# A Nanobody Against a Mucorineae Cyclin Domain

The target was a cyclin N-terminal domain-containing protein from Mucorineae, possibly represented by only one of its domains. Its site combined a helical face with neighboring loops.

Target sequence: MSSTINTTQIVSHNPEAMLAFTTLTATNLLSCTNNINCKSLPPLNDFIQNLYHKKKRLSCAVKVFTLIYLLRLKSKLPDNARGGPDTPYRLFLAALLTSSKYLSESGTGLTSTQLSSLVHHAYTPKEINRMERSFLGLLRYDLWVSSKDIQSFIEHYGSFIQTDIHHVYLPLHGVSLLK

The starting binder was a nanobody: QVQLVESGGGLVQAGGSLRLSCAASGRTSSLYFMGWFRQAQGKEREFVATINLLGGTPYYTNSVKGRFTISRDDATNTVYLQMNSLKPEDTAIYYCAADVDALGIGIYNPDDYDYWGQGTQVTVSS

Here is the predicted structure of the unmutated complex.
Amino acid sequence: MSSTINTTQIVSHNPEAMLAFTTLTATNLLSCTNNINCKSLPPLNDFIQNLYHKKKRLSCAVKVFTLIYLLRLKSKLPDNARGGPDTPYRLFLAALLTSSKYLSESGTGLTSTQLSSLVHHAYTPKEINRMERSFLGLLRYDLWVSSKDIQSFIEHYGSFIQTDIHHVYLPLHGVSLLK
Amino acid sequence: QVQLVESGGGLVQAGGSLRLSCAASGRTSSLYFMGWFRQAQGKEREFVATINLLGGTPYYTNSVKGRFTISRDDATNTVYLQMNSLKPEDTAIYYCAADVDALGIGIYNPDDYDYWGQGTQVTVSS
């Protein structure tokens, strides 16, 4: 058994910058015209902020993977794709749930029931499950995120969101996992 | 498989009202959205209204806002379009359409809906 392991840790130095970029990414992922009436929701920034505040145990890695999957979806959509007024909220929830499940080896993954509660039942668990299925389908299940993918994301966006990566070398017999 | 059957079309004077119905049958429990498109002679199909079947949120194109109301009856798997204050420009074949992804991407685009009815003519005379 190896006496040393190399782990990658994503570190955020400014949660507000992460929040702002997540809001911007979901809002601008595709054109959402205002010629449709939709149910009243708080501003997207507040929607995300309230969720992140209530679920303090979400790792920075989950938040970064949420962004990676949103940007990946953007590259897979037709140029003329359009959404409804609440599509950014649906995209955020689907990407967050997908990221949490992908990274949930420690059993800390979110469920659709928990998400529904965290957003005051603006969406039912059944709706959130269907959003996730649609999101995965549109991504064509392209969920693998390599260390090169993470490094590329940080290279392009890390300064905007004040986020970087650290490589940590730890002895296996005395492992202390950094979050 | 889902089948959609429209009814309620006809001829009406400007300012009048009509109510369209679309009954869904088959594997309806998997549907996310049901709604209406219309096609005037010589034009492309255009979005009119749709409703989210899980949350009940309605969506309308601006030209029908305040005049048309979309609603649903979950017990009968039927969606209704109440059309008031009709104008000659509302003259078209009205098509019921069902299902676009649950994210709402493509709700305006007829190419993104999986199931279609055969259409019902609405004619509004001046």

Both chains are numbered sequentially, without an antibody numbering scheme. All structures and binding effects here were inferred by computation rather than observed.

At the outset, the binder's CDR3 lay against the target's R82–P85 loop and nearby helices, with binder L103 among target R90, L91, M131, S134 and F135. CDR1 reached target R130, while CDR2 met K126, E127, R130, P85 and D86. Each trial modified the best design so far, called the reference.

## CDR3 and its neighboring loops

Trial 1 made G106Q in CDR3, and the variant was predicted to bind far more weakly than the reference. The glycine had formed a backbone hydrogen bond with target R82, whereas glutamine left no reliable model of the complex. The loop may have needed glycine's small size or conformational freedom.

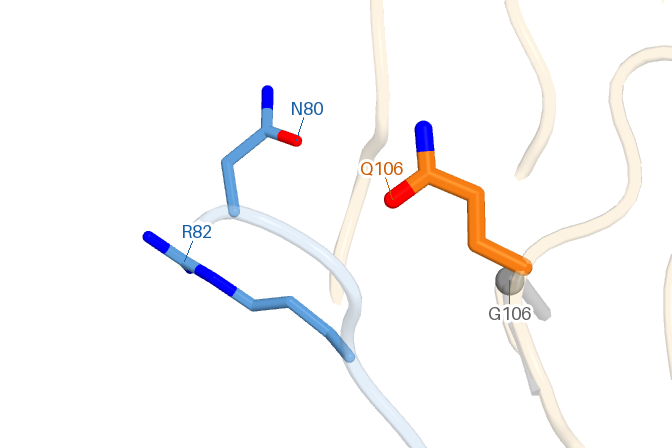
G106Q near target N80 and R82, with the old side chain in gray, the new in orange and target residues in blue. Dashes in these pictures mark polar contacts in a single prediction; the discussion ignores those that don't recur across predictions.

For trial 2, G56N+V100E in CDR2 and CDR3, the predicted verdict was unfavorable. Position 56 made no consistent contact either way, and E100 only grazed target R130 and S134, which valine had not steadily reached. Binder Y32 and N52 gained hydrogen bonds, but Y59 stopped packing against target P85. The added charge apparently found no firm partner.

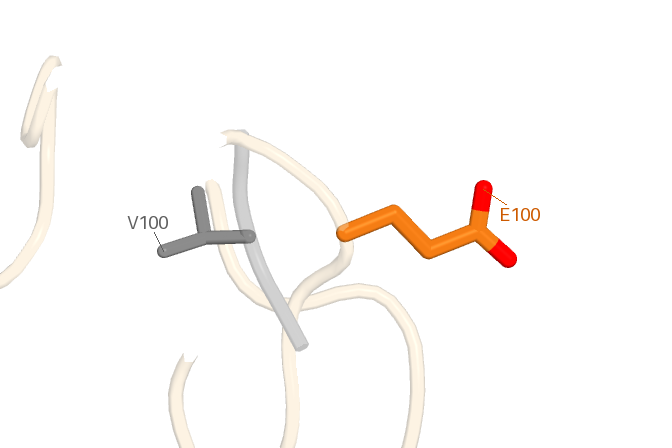
V100E, with no target residue close enough to be drawn.

Trial 3 introduced Y32T+G104N in CDR1 and CDR3, which hurt predicted binding. Threonine gave up the tyrosine's hydrogen bond and packing with target R130. N104 improved on glycine's glancing contacts, bonding to target G84 and D86 and resting on R90, while binder L54 slipped off target K126. Local gains evidently did not ensure a better complex.

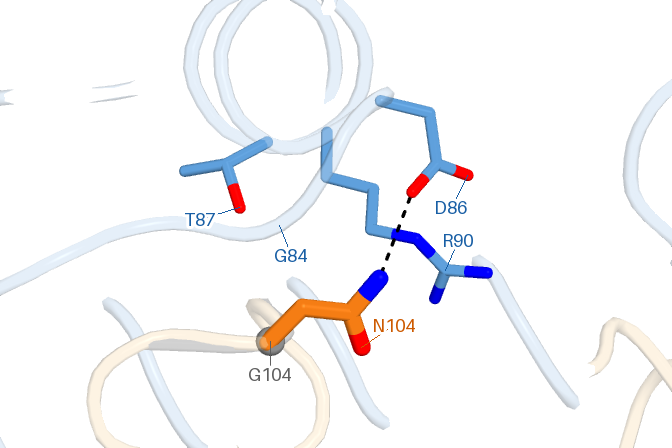
G104N beside target G84, D86, T87 and R90.

## The flanks of the interface

In trial 4, D112F in CDR3, predicted affinity went up. The aspartate had no steady partner, but phenylalanine settled against target P78, N80 and A81. A nonpolar ring probably suited this proline and alanine surface better than a charge did. The backbone bond to target R82 also passed from binder G106 to I105. This variant became the reference.

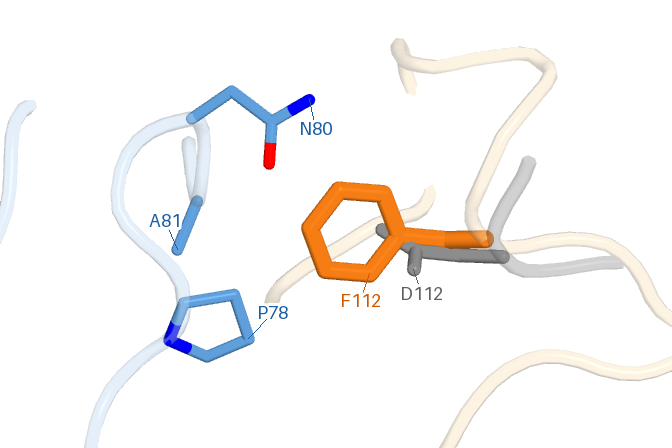
D112F with target P78, N80 and A81.

Trial 5, Y32W+N109L in CDR1 and CDR3, counted as a large setback for predicted binding. Tryptophan added target E127 to the existing R130 contact, and leucine packed against target N80, which asparagine had only brushed. However, binder S30 and I105 lost their backbone bonds to target R130 and R82, and Y108 left target G84. The greasier side chains may have displaced their neighbors.

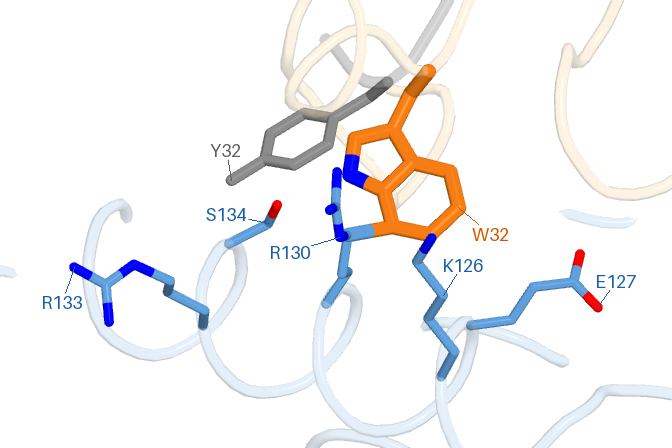
Y32W near target E127 and R130.

With Y59F+D111Y in CDR2 and CDR3, trial 6, the binder was expected to hold the target far more loosely. Y59 had packed against target P85 and D86 and hydrogen-bonded to D86. Phenylalanine, lacking the hydroxyl, lay against target T33 instead. Y111 lost the aspartate's faint contact with target N80, and binder L54 left target E127.

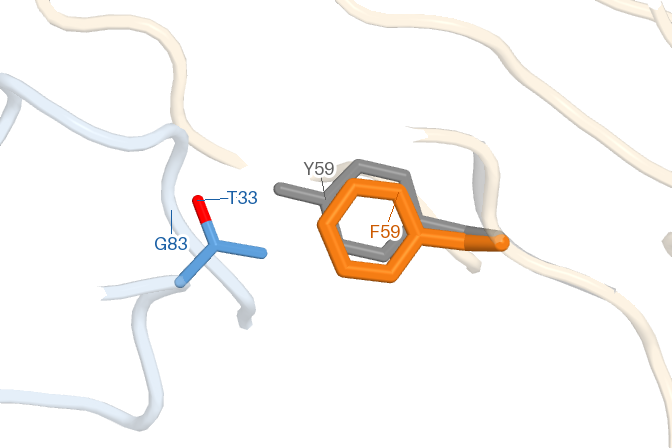
Y59F near target T33 and G83, with the old binder laid onto the new pose.

Trial 7 combined T57I in CDR2 with F112Y in CDR3 and was predicted to bind much more weakly than the reference. T57 had rested on target C38, and F112 on P78, N80 and A81, but the variant could not be placed with confidence. One site lost a hydroxyl and the other gained one, and either could have been responsible.

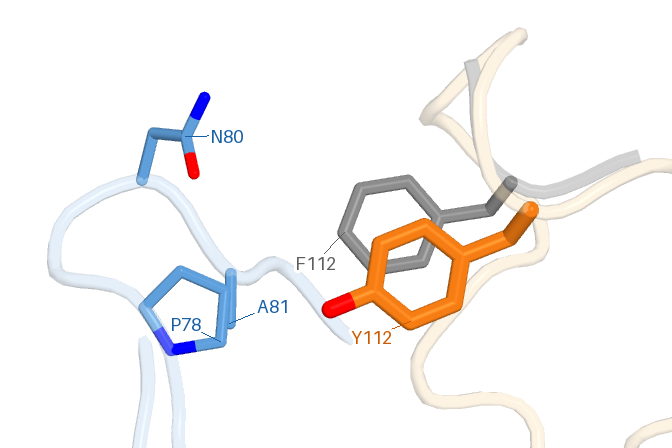
F112Y beside target P78, N80 and A81.

For trial 8, L54A+Y59F in CDR2, the computed verdict was strongly unfavorable. Alanine lost leucine's packing against target K126 and E127, presumably for lack of reach. F59 again traded target P85 and D86 for T33, and binder Y32, I105 and Y108 also lost contacts. The repeated shift suggested that the tyrosine hydroxyl helped position the binder.

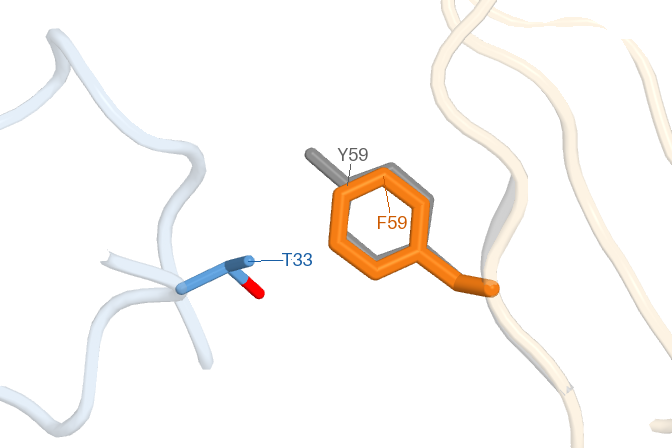
Y59F near target T33, with the old binder laid onto the new pose.

## The base of CDR3 and CDR1

Trial 9 introduced D101V+D111A in CDR3, which badly hurt predicted binding. The aspartates had only skimmed target S134 and N80, respectively, yet replacing both left no dependable binding geometry. Such light contacts did not explain the result, though these polar residues may have supported the loop's shape.

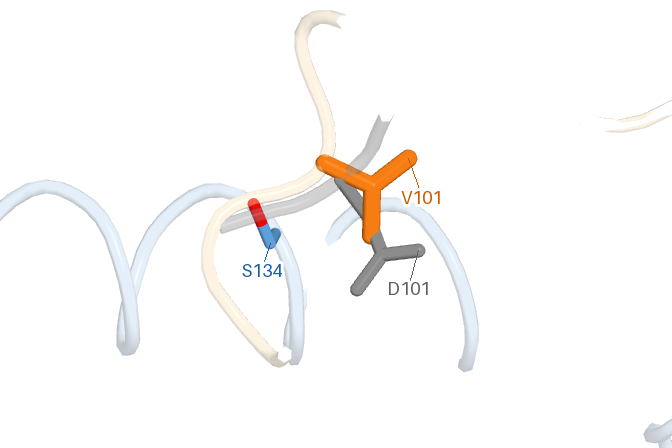
D101V near target S134.

In trial 10, Y32A+D101N in CDR1 and CDR3, predicted affinity rose sharply. Alanine retained only a trace of the packing against target R130, and asparagine lightly met target L138 as well as S134. Elsewhere, binder G106 regained its backbone bond to target R82, and Y108 bonded to target T33. Less bulk or less charge may have let CDR3 settle, but the two effects were not separated. Both replacements entered the reference.

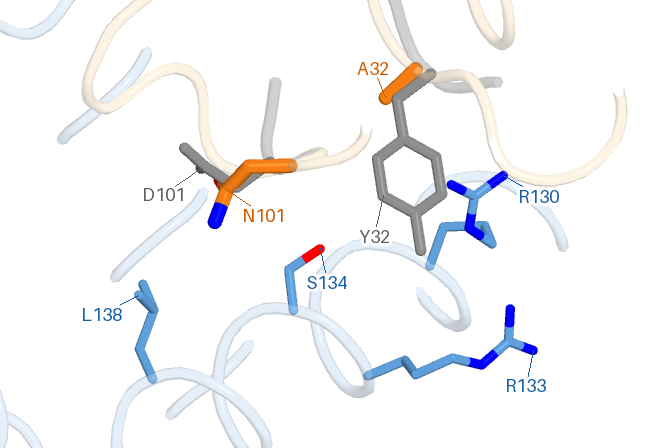
Y32A+D101N with target R130, R133, S134 and L138.

## Contacts with the target's loops

Trial 11, G106D+Y108R in CDR3, amounted to a heavy loss in predicted binding. G106 had bonded to target R82, and Y108 had bonded to T33 while packing on T33, G83 and G84. No trustworthy complex emerged. This echoed the earlier loss of glycine 106, although the arginine could also have contributed.

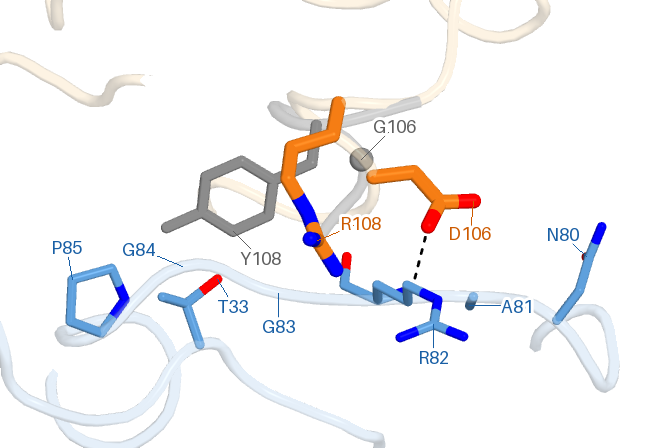
G106D+Y108R near target T33, R82, G83 and G84.

With Y59M+V100T in CDR2 and CDR3, trial 12, the binder's modelled grip became much looser. Methionine kept target P85 and exchanged C38 for I36, but could not supply the hydrogen bond to D86. Threonine, like valine, merely grazed target R130 and S134. Binder G104 gained a backbone bond to target G84, while Y108 lost its bond to T33. Nonpolar packing alone seemed insufficient at position 59.

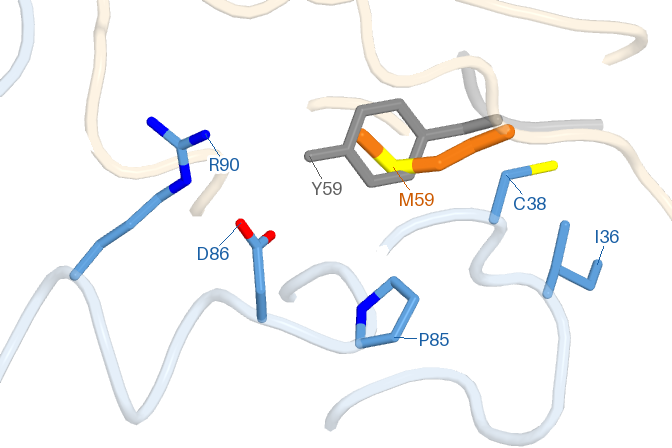
Y59M among target I36, C38, P85, D86 and R90.

Trial 13 made Y108S+N109Q in CDR3 and was predicted to bind more strongly than the reference. Serine preserved the hydrogen bond to target T33 without the ring's packing. The longer glutamine kept asparagine's bond to the target N80 backbone and added bonding and packing with R82. Binder F47, N52 and T57 gained contacts with target I36, E127 and K39, respectively, while I105 lost its links to R82 and L138. The pair, perhaps fitting the loops more closely, was carried forward.

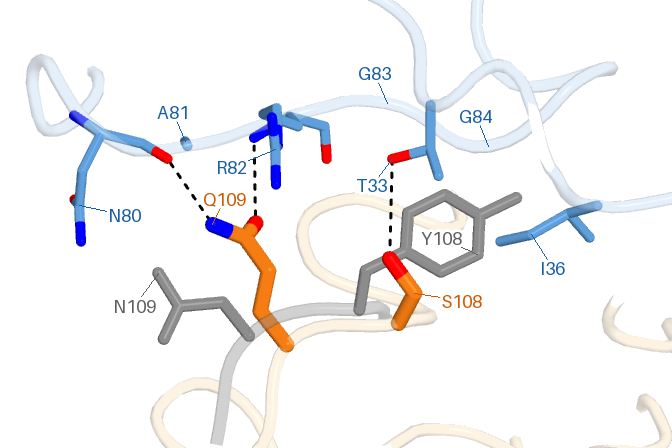
Y108S+N109Q with target T33, N80, R82, G83 and G84.

For trial 14, S30I+Y59P in CDR1 and CDR2, the predicted verdict was decidedly unfavorable. I30 lost the backbone bond to target R130. Y59 had by then packed against target I36, C38, P85 and D86 and bonded to D86 and R90, and proline kept none of this. Binder F47 and T57 also lost their partners, suggesting that this whole flank had loosened.

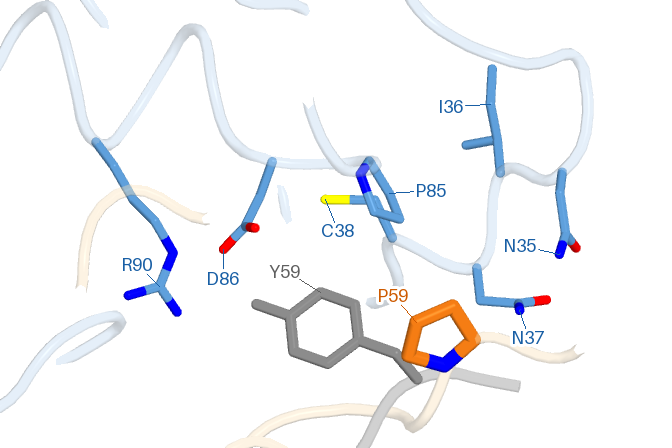
Y59P near target I36, C38, P85, D86 and R90.

Trial 15 introduced Y59S+L103P in CDR2 and CDR3, which greatly weakened predicted binding. Serine had a hydroxyl but apparently lacked the reach, only brushing target I36 and N37. P103 kept the backbone bond to target T87 and packing with L91, but lost R90, M131, S134 and F135, probably leaving that pocket underfilled. Binder N52, T57 and N62 lost hydrogen bonds too.

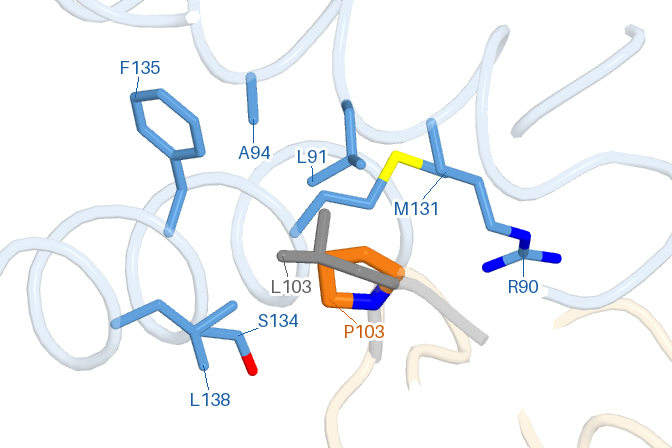
L103P near target R90, L91, M131, S134 and F135.

## The interface as a whole

The best design came from trial 13 and carried Y32A+D101N+Y108S+N109Q+D112F. Its interface was modelled with confidence, and it was predicted to bind far better than the starting nanobody.

Final sequence: QVQLVESGGGLVQAGGSLRLSCAASGRTSSLAFMGWFRQAQGKEREFVATINLLGGTPYYTNSVKGRFTISRDDATNTVYLQMNSLKPEDTAIYYCAADVNALGIGISQPDFYDYWGQGTQVTVSS

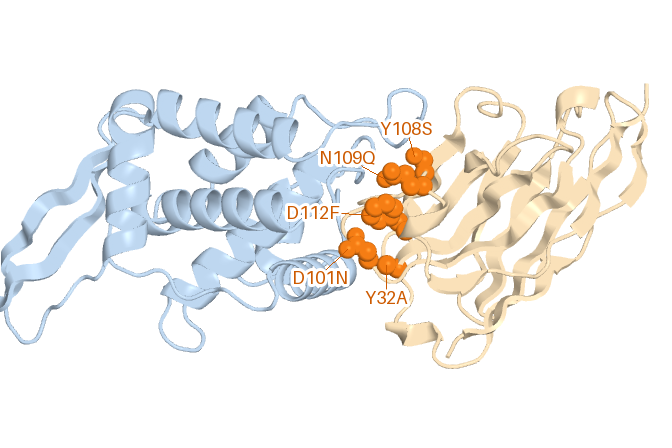
The final complex, with the target in pale blue, the binder in pale orange and side chains that differ from the start as orange spheres.

The predictions favored a binder that filled the pocket around target L91, M131 and F135 with a nonpolar side chain, L103, and laid L54 across target K126, E127 and R130. At binder position 59 they favored tyrosine, whose ring packed on the target's loops while its hydroxyl could reach D86 and R90.

Along the target's P78–R82 loop, the clearest preferences were binder G106 and F112, each supported by a single replacement. Other preferences came from pairs: a small A32 with a neutral, polar N101, and a short S108 with a longer Q109, bonding to target T33 and the N80 and R82 backbone.

The predictions argued against adding a side chain at binder position 106 and, less conclusively because those replacements came in pairs, against substituting Y59, shortening L54 or putting proline at 103. New contacts were a poor bargain when established ones were lost elsewhere.